# Designing a minibinder against a TonB C-terminal domain-containing protein

The target was a TonB C-terminal domain-containing protein from Betaproteobacteria.

Target sequence: MSSPPKTKEQSAETGPLNKSTSIAAAPAAAPASTQQASGGSNSWEGKILARLERFRRYPTASRIRGDEGVAYLRIKINREGQVLAAKLERSSGVPALDRAALEALERAAPLPRIPPERPDEAELLVPFEYFIN

Starting binder sequence: SKEEFLRRLEEVYETRFKAGKITPDEDIYELLLLLEEDEEIEVLWKFLAKVFEDKEKVASAIRTFLKRRGLSNGEINEFIRQFREAWDRYR

Predicted starting complex, target first:
């Protein structure tokens, strides 16, 4: 299950944690404490993903070895888009790819501002995908 | 570390040389597979320039390997350009 979750599974889907529950389709059981960053290009989440992709770099050594995977970072940001905390929630299985994801986040900060209708802090679960084909 | 990586390169190359497997293609493929970090790439380039004589034969082997790994032609061309620059700088 290295594929990114589907959009429905990437919305406010938390509750009991699992691939189906960590990207839970049960909004009432999934408080808005964690969101899969999966929105469209015009949404705030979509802008975050677009910015992170802009700074993502696939390590050349990893390409040469044929290493692929998805690293999931759990990030906490403030209204200004500053990263308050970042955690590798799920490893890609390749340490170099995991480090590349954390470095991409560092380069991309500050992220797009949190919209005024949301709380002053947000926590997102963000996939960093590394695939050659 | 770069020193540890260099020792691994030397061990693999000497082992293959002693085993009579002196085919630049296979030797280069084996060495490429030792990479784990991007900082090791420059060490690899310098090593290849040191132990091989024919820059273009090495470049051809690298290109063949990268194509098999699914890199795009643009990515491969940039990688080969960097290899040639490093080779010329070291040799």
């Amino acid at each position: 299950m290295s594929s990114p979750p589907k959009t429905k599974e990437q919305s406010a889907e938390t509750g009991p944690l699992n691939k189906s529950t960590s990207i839970a389709a049960a909004p009432a059981a999934a408080p808005a404490s964690t969101q899969q960053a999966s929105g469209g290009s015009n949404s705030w989440e979509g802008k975050i993903l677009a910015r992170l992709e802009r700074f993502r770099r696939y390590p050349t050594a990893s390409r040469i070895r044929g290493d692929e995977g998805v690293a999931y970072l759990r990030i906490k940001i403030n209204r200004e888009g500053q990263v308050l905390a970042a955690k590798l929630e799920r490893s890609s299985g390749v340490p170099a790819l995991d480090r590349a994801a954390l470095e991409a986040l560092e380069r991309a900060a500050p992220l797009p501002r949190i919209p005024p209708e949301r709380p002053d802090e947000a926590e997102l679960l963000v996939p960093f995908e590394y695939f050659i084909n | 570390s770069k020193e540890e990586f260099l020792r691994r390169l030397e061990e693999v190359y000497e082992t293959r040389f002693k085993a009579g497997k002196i085919t630049p293609d296979e030797d280069i493929y084996e060495l490429l597979l030792l990479l784990e970090e991007d900082e090791e790439i420059e060490v690899l380039w310098k090593f290849l320039a040191k132990v091989f004589e024919d820059k273009e034969k090495v470049a051809s082997a690298i290109r063949t390997f990268l194509k098999r790994r699914g890199l795009s032609n643009g990515e491969i061309n940039e990688f080969i350009r960097q290899f040639r620059e490093a080779w010329d700088r070291y040799r």

All structures and binding effects described here are computed predictions rather than experimental findings.

## The binder's second and third helices and the loop between them

The first variant combined the binder replacements L32F and D38E, and the takeaway was that predicted binding deteriorated. L32, in helix 2, had rested against target I64. D38, in helix 3, had touched target P59 and T60 and hydrogen-bonded to the backbone of T60 and A61. The variant could not be placed reliably, so its contacts were unknown, but a longer glutamate might have overshot that backbone, or phenylalanine might have crowded I64.

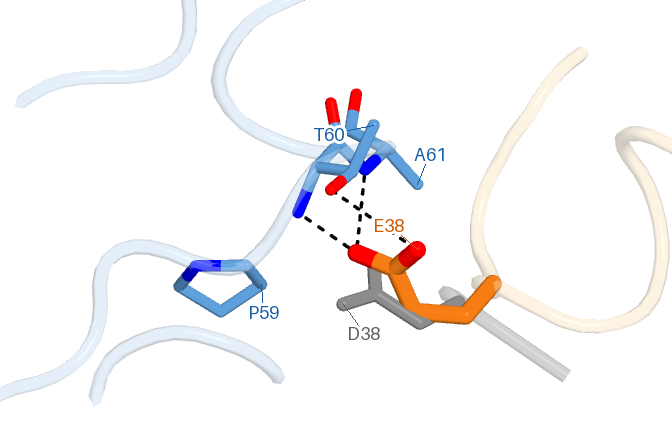
D38E beside target P59, T60 and A61, with the old side chain gray, the new one orange and target residues blue. In every panel, a dashed line is a polar contact in that particular model; the text counts only contacts that most of the models share.

The E36M and E75D variant's affinity was estimated to be far lower than that of the starting design. Loop residue E36 had only grazed target A61, R65 and A96, whereas E75, in helix 5, had formed a salt bridge with target R63. No dependable complex emerged. Aspartate may have been too short for that bridge, though losing the loop's charge could also have mattered.

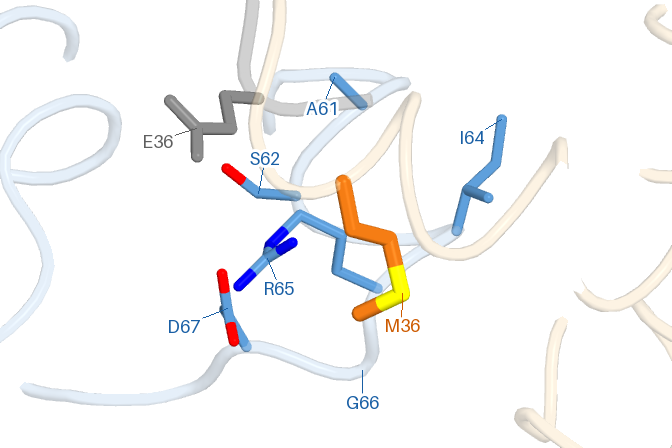
E36M laid onto the earlier pose, near target A61, R65 and their neighbours.

As for E37D and V51T, the binder was predicted to bind about as well as before. The shorter D37 preserved the loop's salt bridge with target R99, and position 51, in helix 3, made no lasting contact either way. Binder L35 gained packing on target A61 but lost its contacts with I64 and R65, while binder I41 left target T60. Neither replacement was kept.

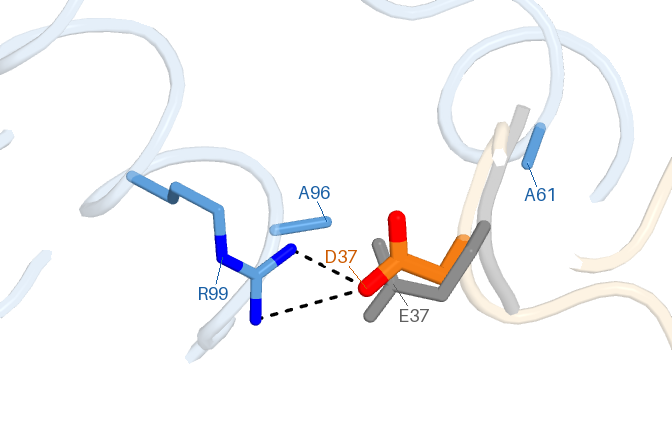
E37D with target A61, A96 and R99.

## Around target R63 and I64, and positions farther out

With L66K and G70F in place, modelled binding was weaker than for the starting design. L66, in helix 4, had packed against target I64, and loop residue G70 had just brushed target I132. The new arrangement was uncertain. Lysine may have put a charge into a greasy contact, and the loop may have needed glycine's flexibility.

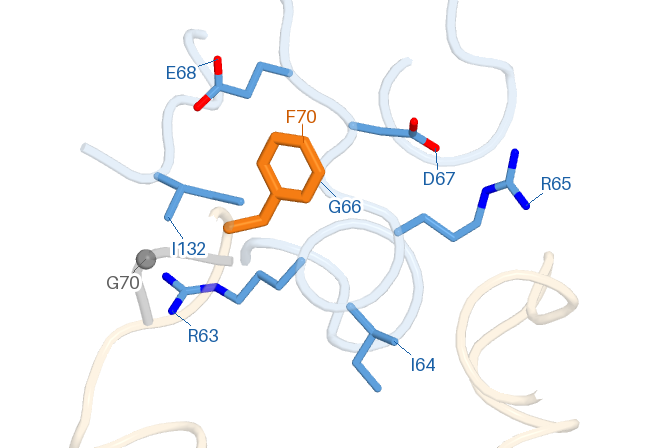
G70F laid onto the earlier pose, with target R63 through E68 and I132.

The pair E53D and N77D was binding-neutral in the prediction and was not carried forward. Neither loop position 53 nor position 77 in helix 5 touched the target consistently, before or after, which fitted the lack of effect.

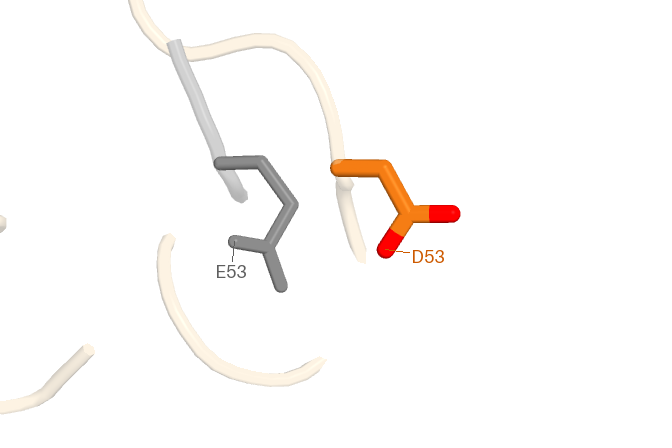
E53D, with no target residue close enough to draw.

In silico, the L35E and E75Y variant's affinity declined sharply relative to the starting design. Loop residue L35 had lain against target I64 and made a backbone hydrogen bond to R65. No convincing bound structure was found. Plausibly, glutamate suited the nonpolar I64 poorly, while tyrosine could not supply the charge that E75 had offered target R63.

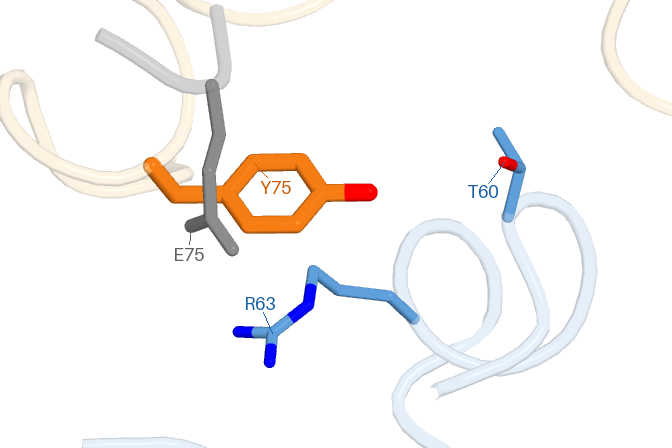
E75Y with target T60 and R63.

For L71F with N77D, the takeaway was that predicted binding improved, and this became the best design so far. Loop residue L71 had touched only target R63, but F71 spread across T60, R63 and I64. Binder L35 also gained packing on target A61, while binder R69 lost its hydrogen bond to the backbone of target R65. D77 stayed off the interface and had already appeared in a neutral variant, so the broader aromatic contact was the likelier explanation, though L71F was never tested alone.

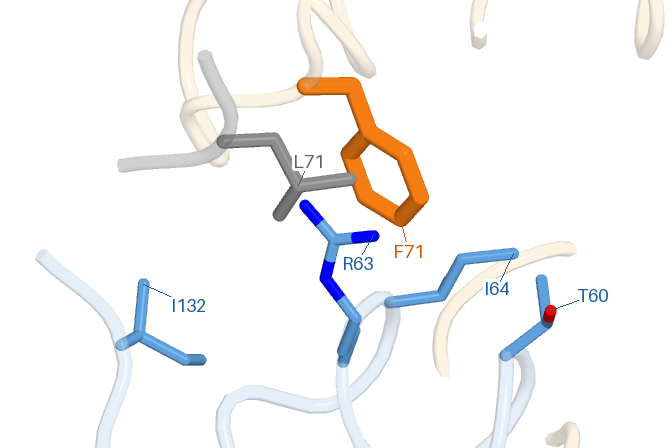
L71F with target T60, R63, I64 and I132.

## Backbone contacts along the target's T60–R65 helix

The D38T and F65I variant's affinity was estimated to be far below that of the best design so far. D38 had hydrogen-bonded to the backbone of target T60 and A61, and binder F65, in helix 4, had pressed against target I64. The variant had no trustworthy placement. Aspartate suits the exposed backbone amides at the start of a helix, so threonine may have been a poor substitute, and the smaller isoleucine may have left a gap.

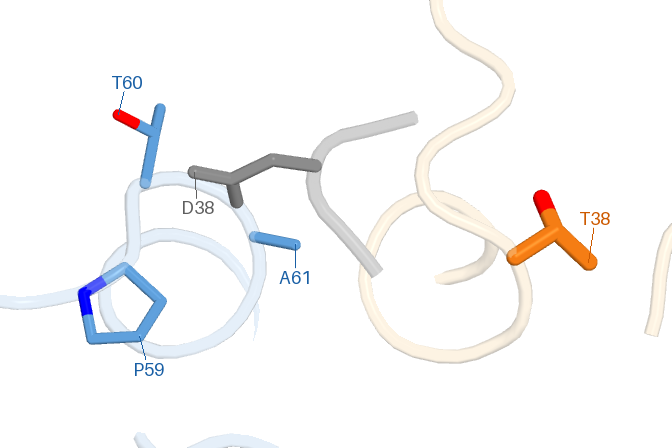
D38T laid onto the earlier pose, beside target P59, T60 and A61.

As for L33Q and L66W, the binder ended up with much worse predicted binding. L33, in helix 2, had made a backbone hydrogen bond to target R65, and L66 had helped enclose target I64. The new contacts could not be established. Glutamine could make the same backbone bond, so lost hydrophobic support or crowding by tryptophan seemed more plausible causes.

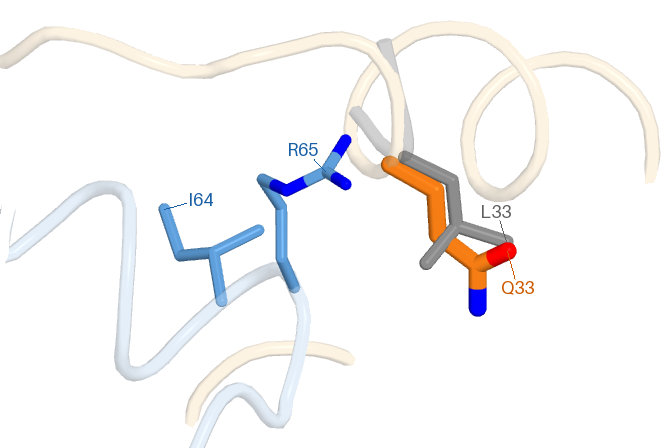
L33Q with target I64 and R65.

With L33K and D38I in place, computed binding was far weaker than for the best design so far, again without a reliable complex. Isoleucine's side chain could not accept D38's hydrogen bonds from target T60 and A61, and lysine put a charge where leucine had been. Either could have been responsible.

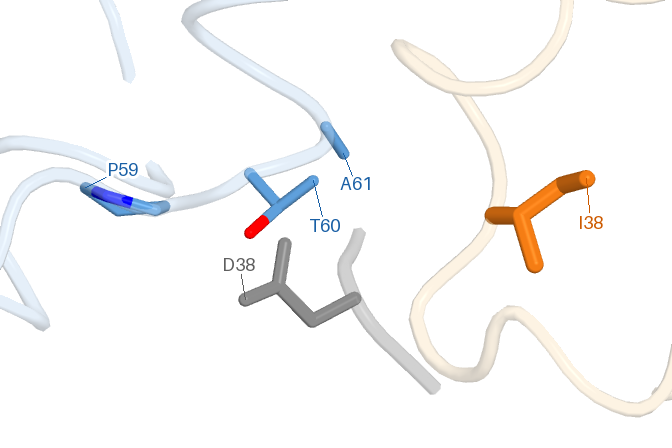
D38I laid onto the earlier pose, beside target P59, T60 and A61.

## Binder helix 3 and the contacts with target R63

The pair W45F and F47Y was a predicted gain for binding, and both joined L71F and N77D in the best design so far. Neither helix 3 position engaged the target steadily before or after, so the contacts did not explain the gain.

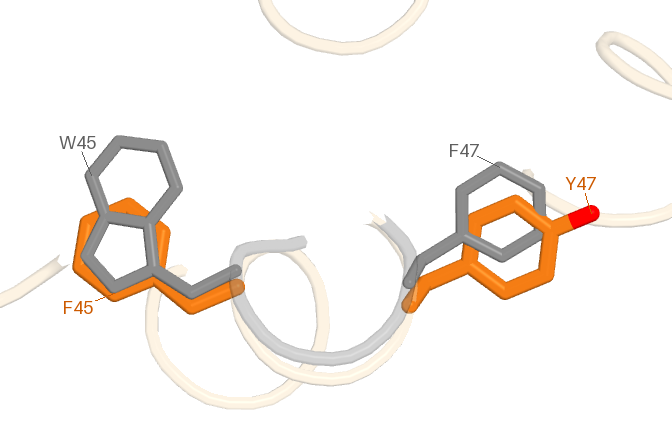
W45F and F47Y, with no target residue close enough to draw.

In silico, the F71W and E75W variant's affinity fell far below that of the best design so far. W71 still packed against target R63 and I64 and added a hydrogen bond to the R63 backbone, but lost T60. W75 leaned on target R63 in place of the salt bridge, and binder L32 gained contact with target I64. The added contacts apparently could not offset the lost charge pairing or the extra bulk.

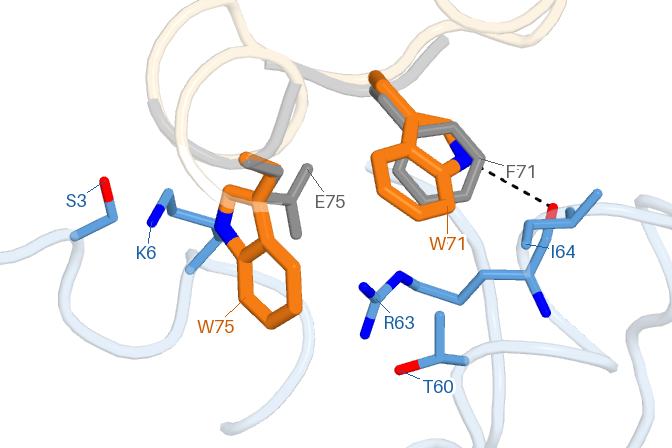
F71W and E75W, with the old binder laid onto the new pose, near target S3, K6, T60, R63 and I64.

## Between target I64 and R99

The takeaway for E37N with R69K was that predicted binding held steady, and neither was kept. N37 gave up the salt bridge and only skimmed target A61 and R99. In helix 4, K69 retained arginine's hydrogen bond to the backbone of target I64 and also packed against that residue, while binder L35 ceased to. The bridge from position 37 therefore looked dispensable, unless lysine had compensated.

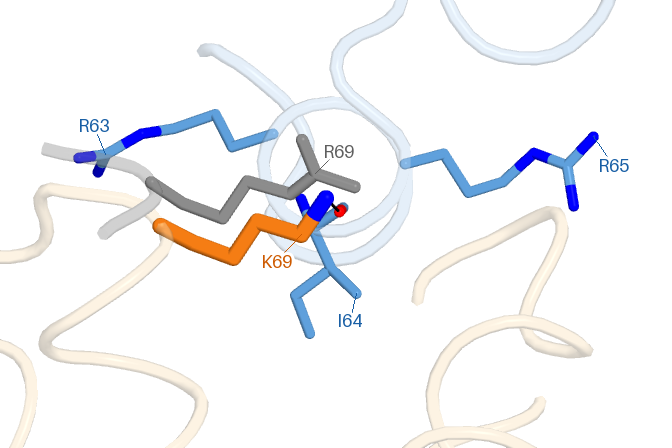
R69K with target R63, I64 and R65.

The E37L and R69F variant's affinity was estimated to be much lower than that of the best design so far, and its position on the target was unresolved. Leucine could not form the bridge to target R99, and phenylalanine's side chain could not donate a hydrogen bond to target I64. Because losing the bridge had been tolerated, the missing donor was a reasonable suspect, though the replacements were not separated.

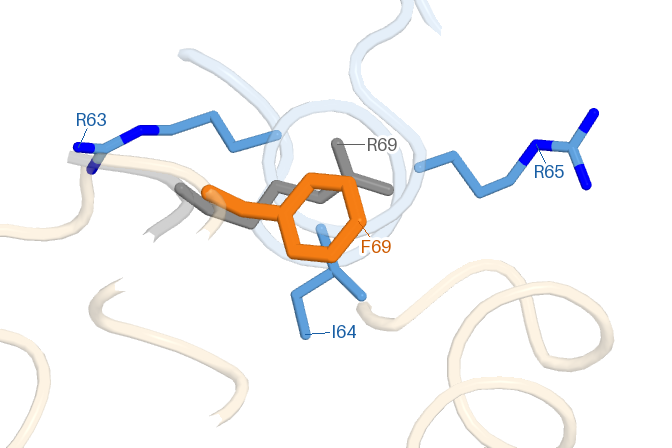
R69F laid onto the earlier pose, with target R63, I64 and R65.

As for K21N and E37F, the binder was predicted to bind far better, and both entered the best design so far. Loop position 21 had no stable target contact in either form. F37 exchanged the salt bridge for packing against target P95, A96 and R99, while binder E39 took over the pairing with R99 and binder L35 gained a backbone hydrogen bond to target R65. The variant thus seemed to cover more nonpolar surface without sacrificing a charge pair, although a contribution from K21N could not be excluded.

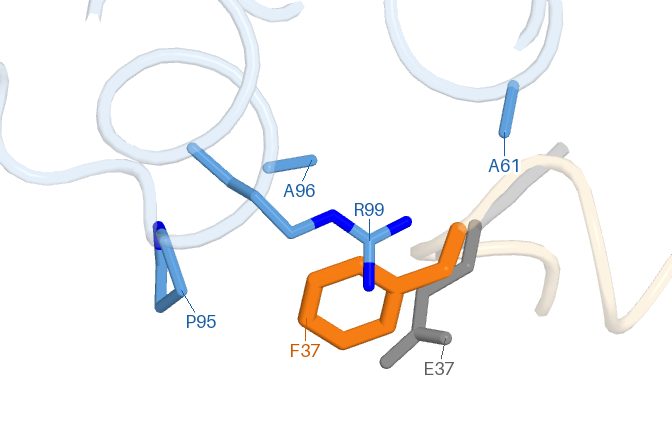
E37F with target A61, P95, A96 and R99.

With L35P and E53D in place, modelled binding was far weaker than for the best design so far, and no credible complex emerged. L35 had packed against target A61 and I64 and made a backbone hydrogen bond to R65. Position 53 had lain off the interface, and E53D had earlier appeared in a neutral variant. Proline, which is rigid and lacks an amide hydrogen, may therefore have distorted the loop.

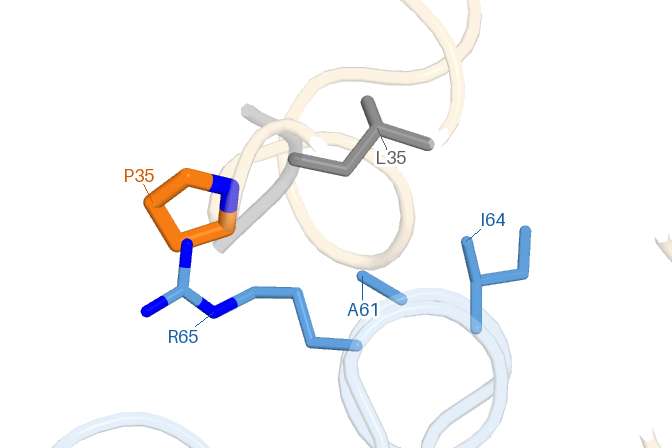
L35P laid onto the earlier pose, with target A61, I64 and R65.

## What this target wants from a binder

The overall best design carried K21N, E37F, W45F, F47Y, L71F and N77D. Its interface was confidently modelled, and its predicted binding was far better than the starting design's.

Final binder sequence: SKEEFLRRLEEVYETRFKAGNITPDEDIYELLLLLEFDEEIEVLFKYLAKVFEDKEKVASAIRTFLKRRGFSNGEIDEFIRQFREAWDRYR

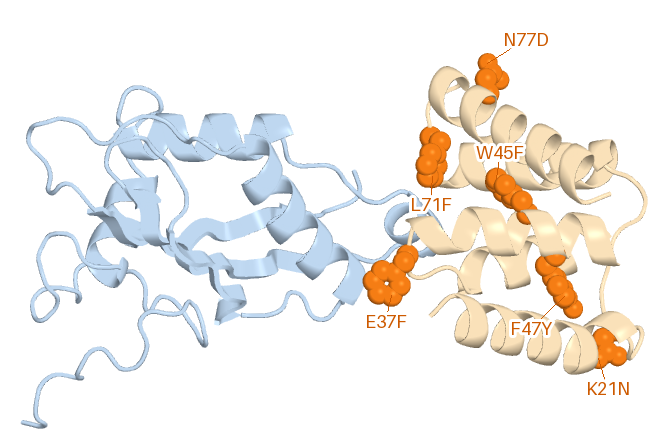
The final complex, with the target pale blue, the binder pale orange and side chains that differ from the start as orange spheres.

The predictions favored a hydrophobic cradle for target T60 and I64, built from binder L35, I41, F65, L66, F71 and F79. Polar contacts bordered it: aspartate at binder position 38 for the backbone of target T60 and A61, glutamate at 75 for target R63, and arginine or lysine at 69 for the backbone of target I64. Binder L33 and L35 added backbone hydrogen bonds to target R65. At target P95, A96 and R99, the favored arrangement was phenylalanine at binder position 37, with E39 supplying the charge.

Because replacements came in pairs, the individual warnings remained inferences. The predictions disfavored variants that replaced binder D38 or E75, put polar or charged side chains at 33, 35 or 66, introduced proline at 35, removed the hydrogen-bond donor at 69, or placed tryptophan at 66 or 71.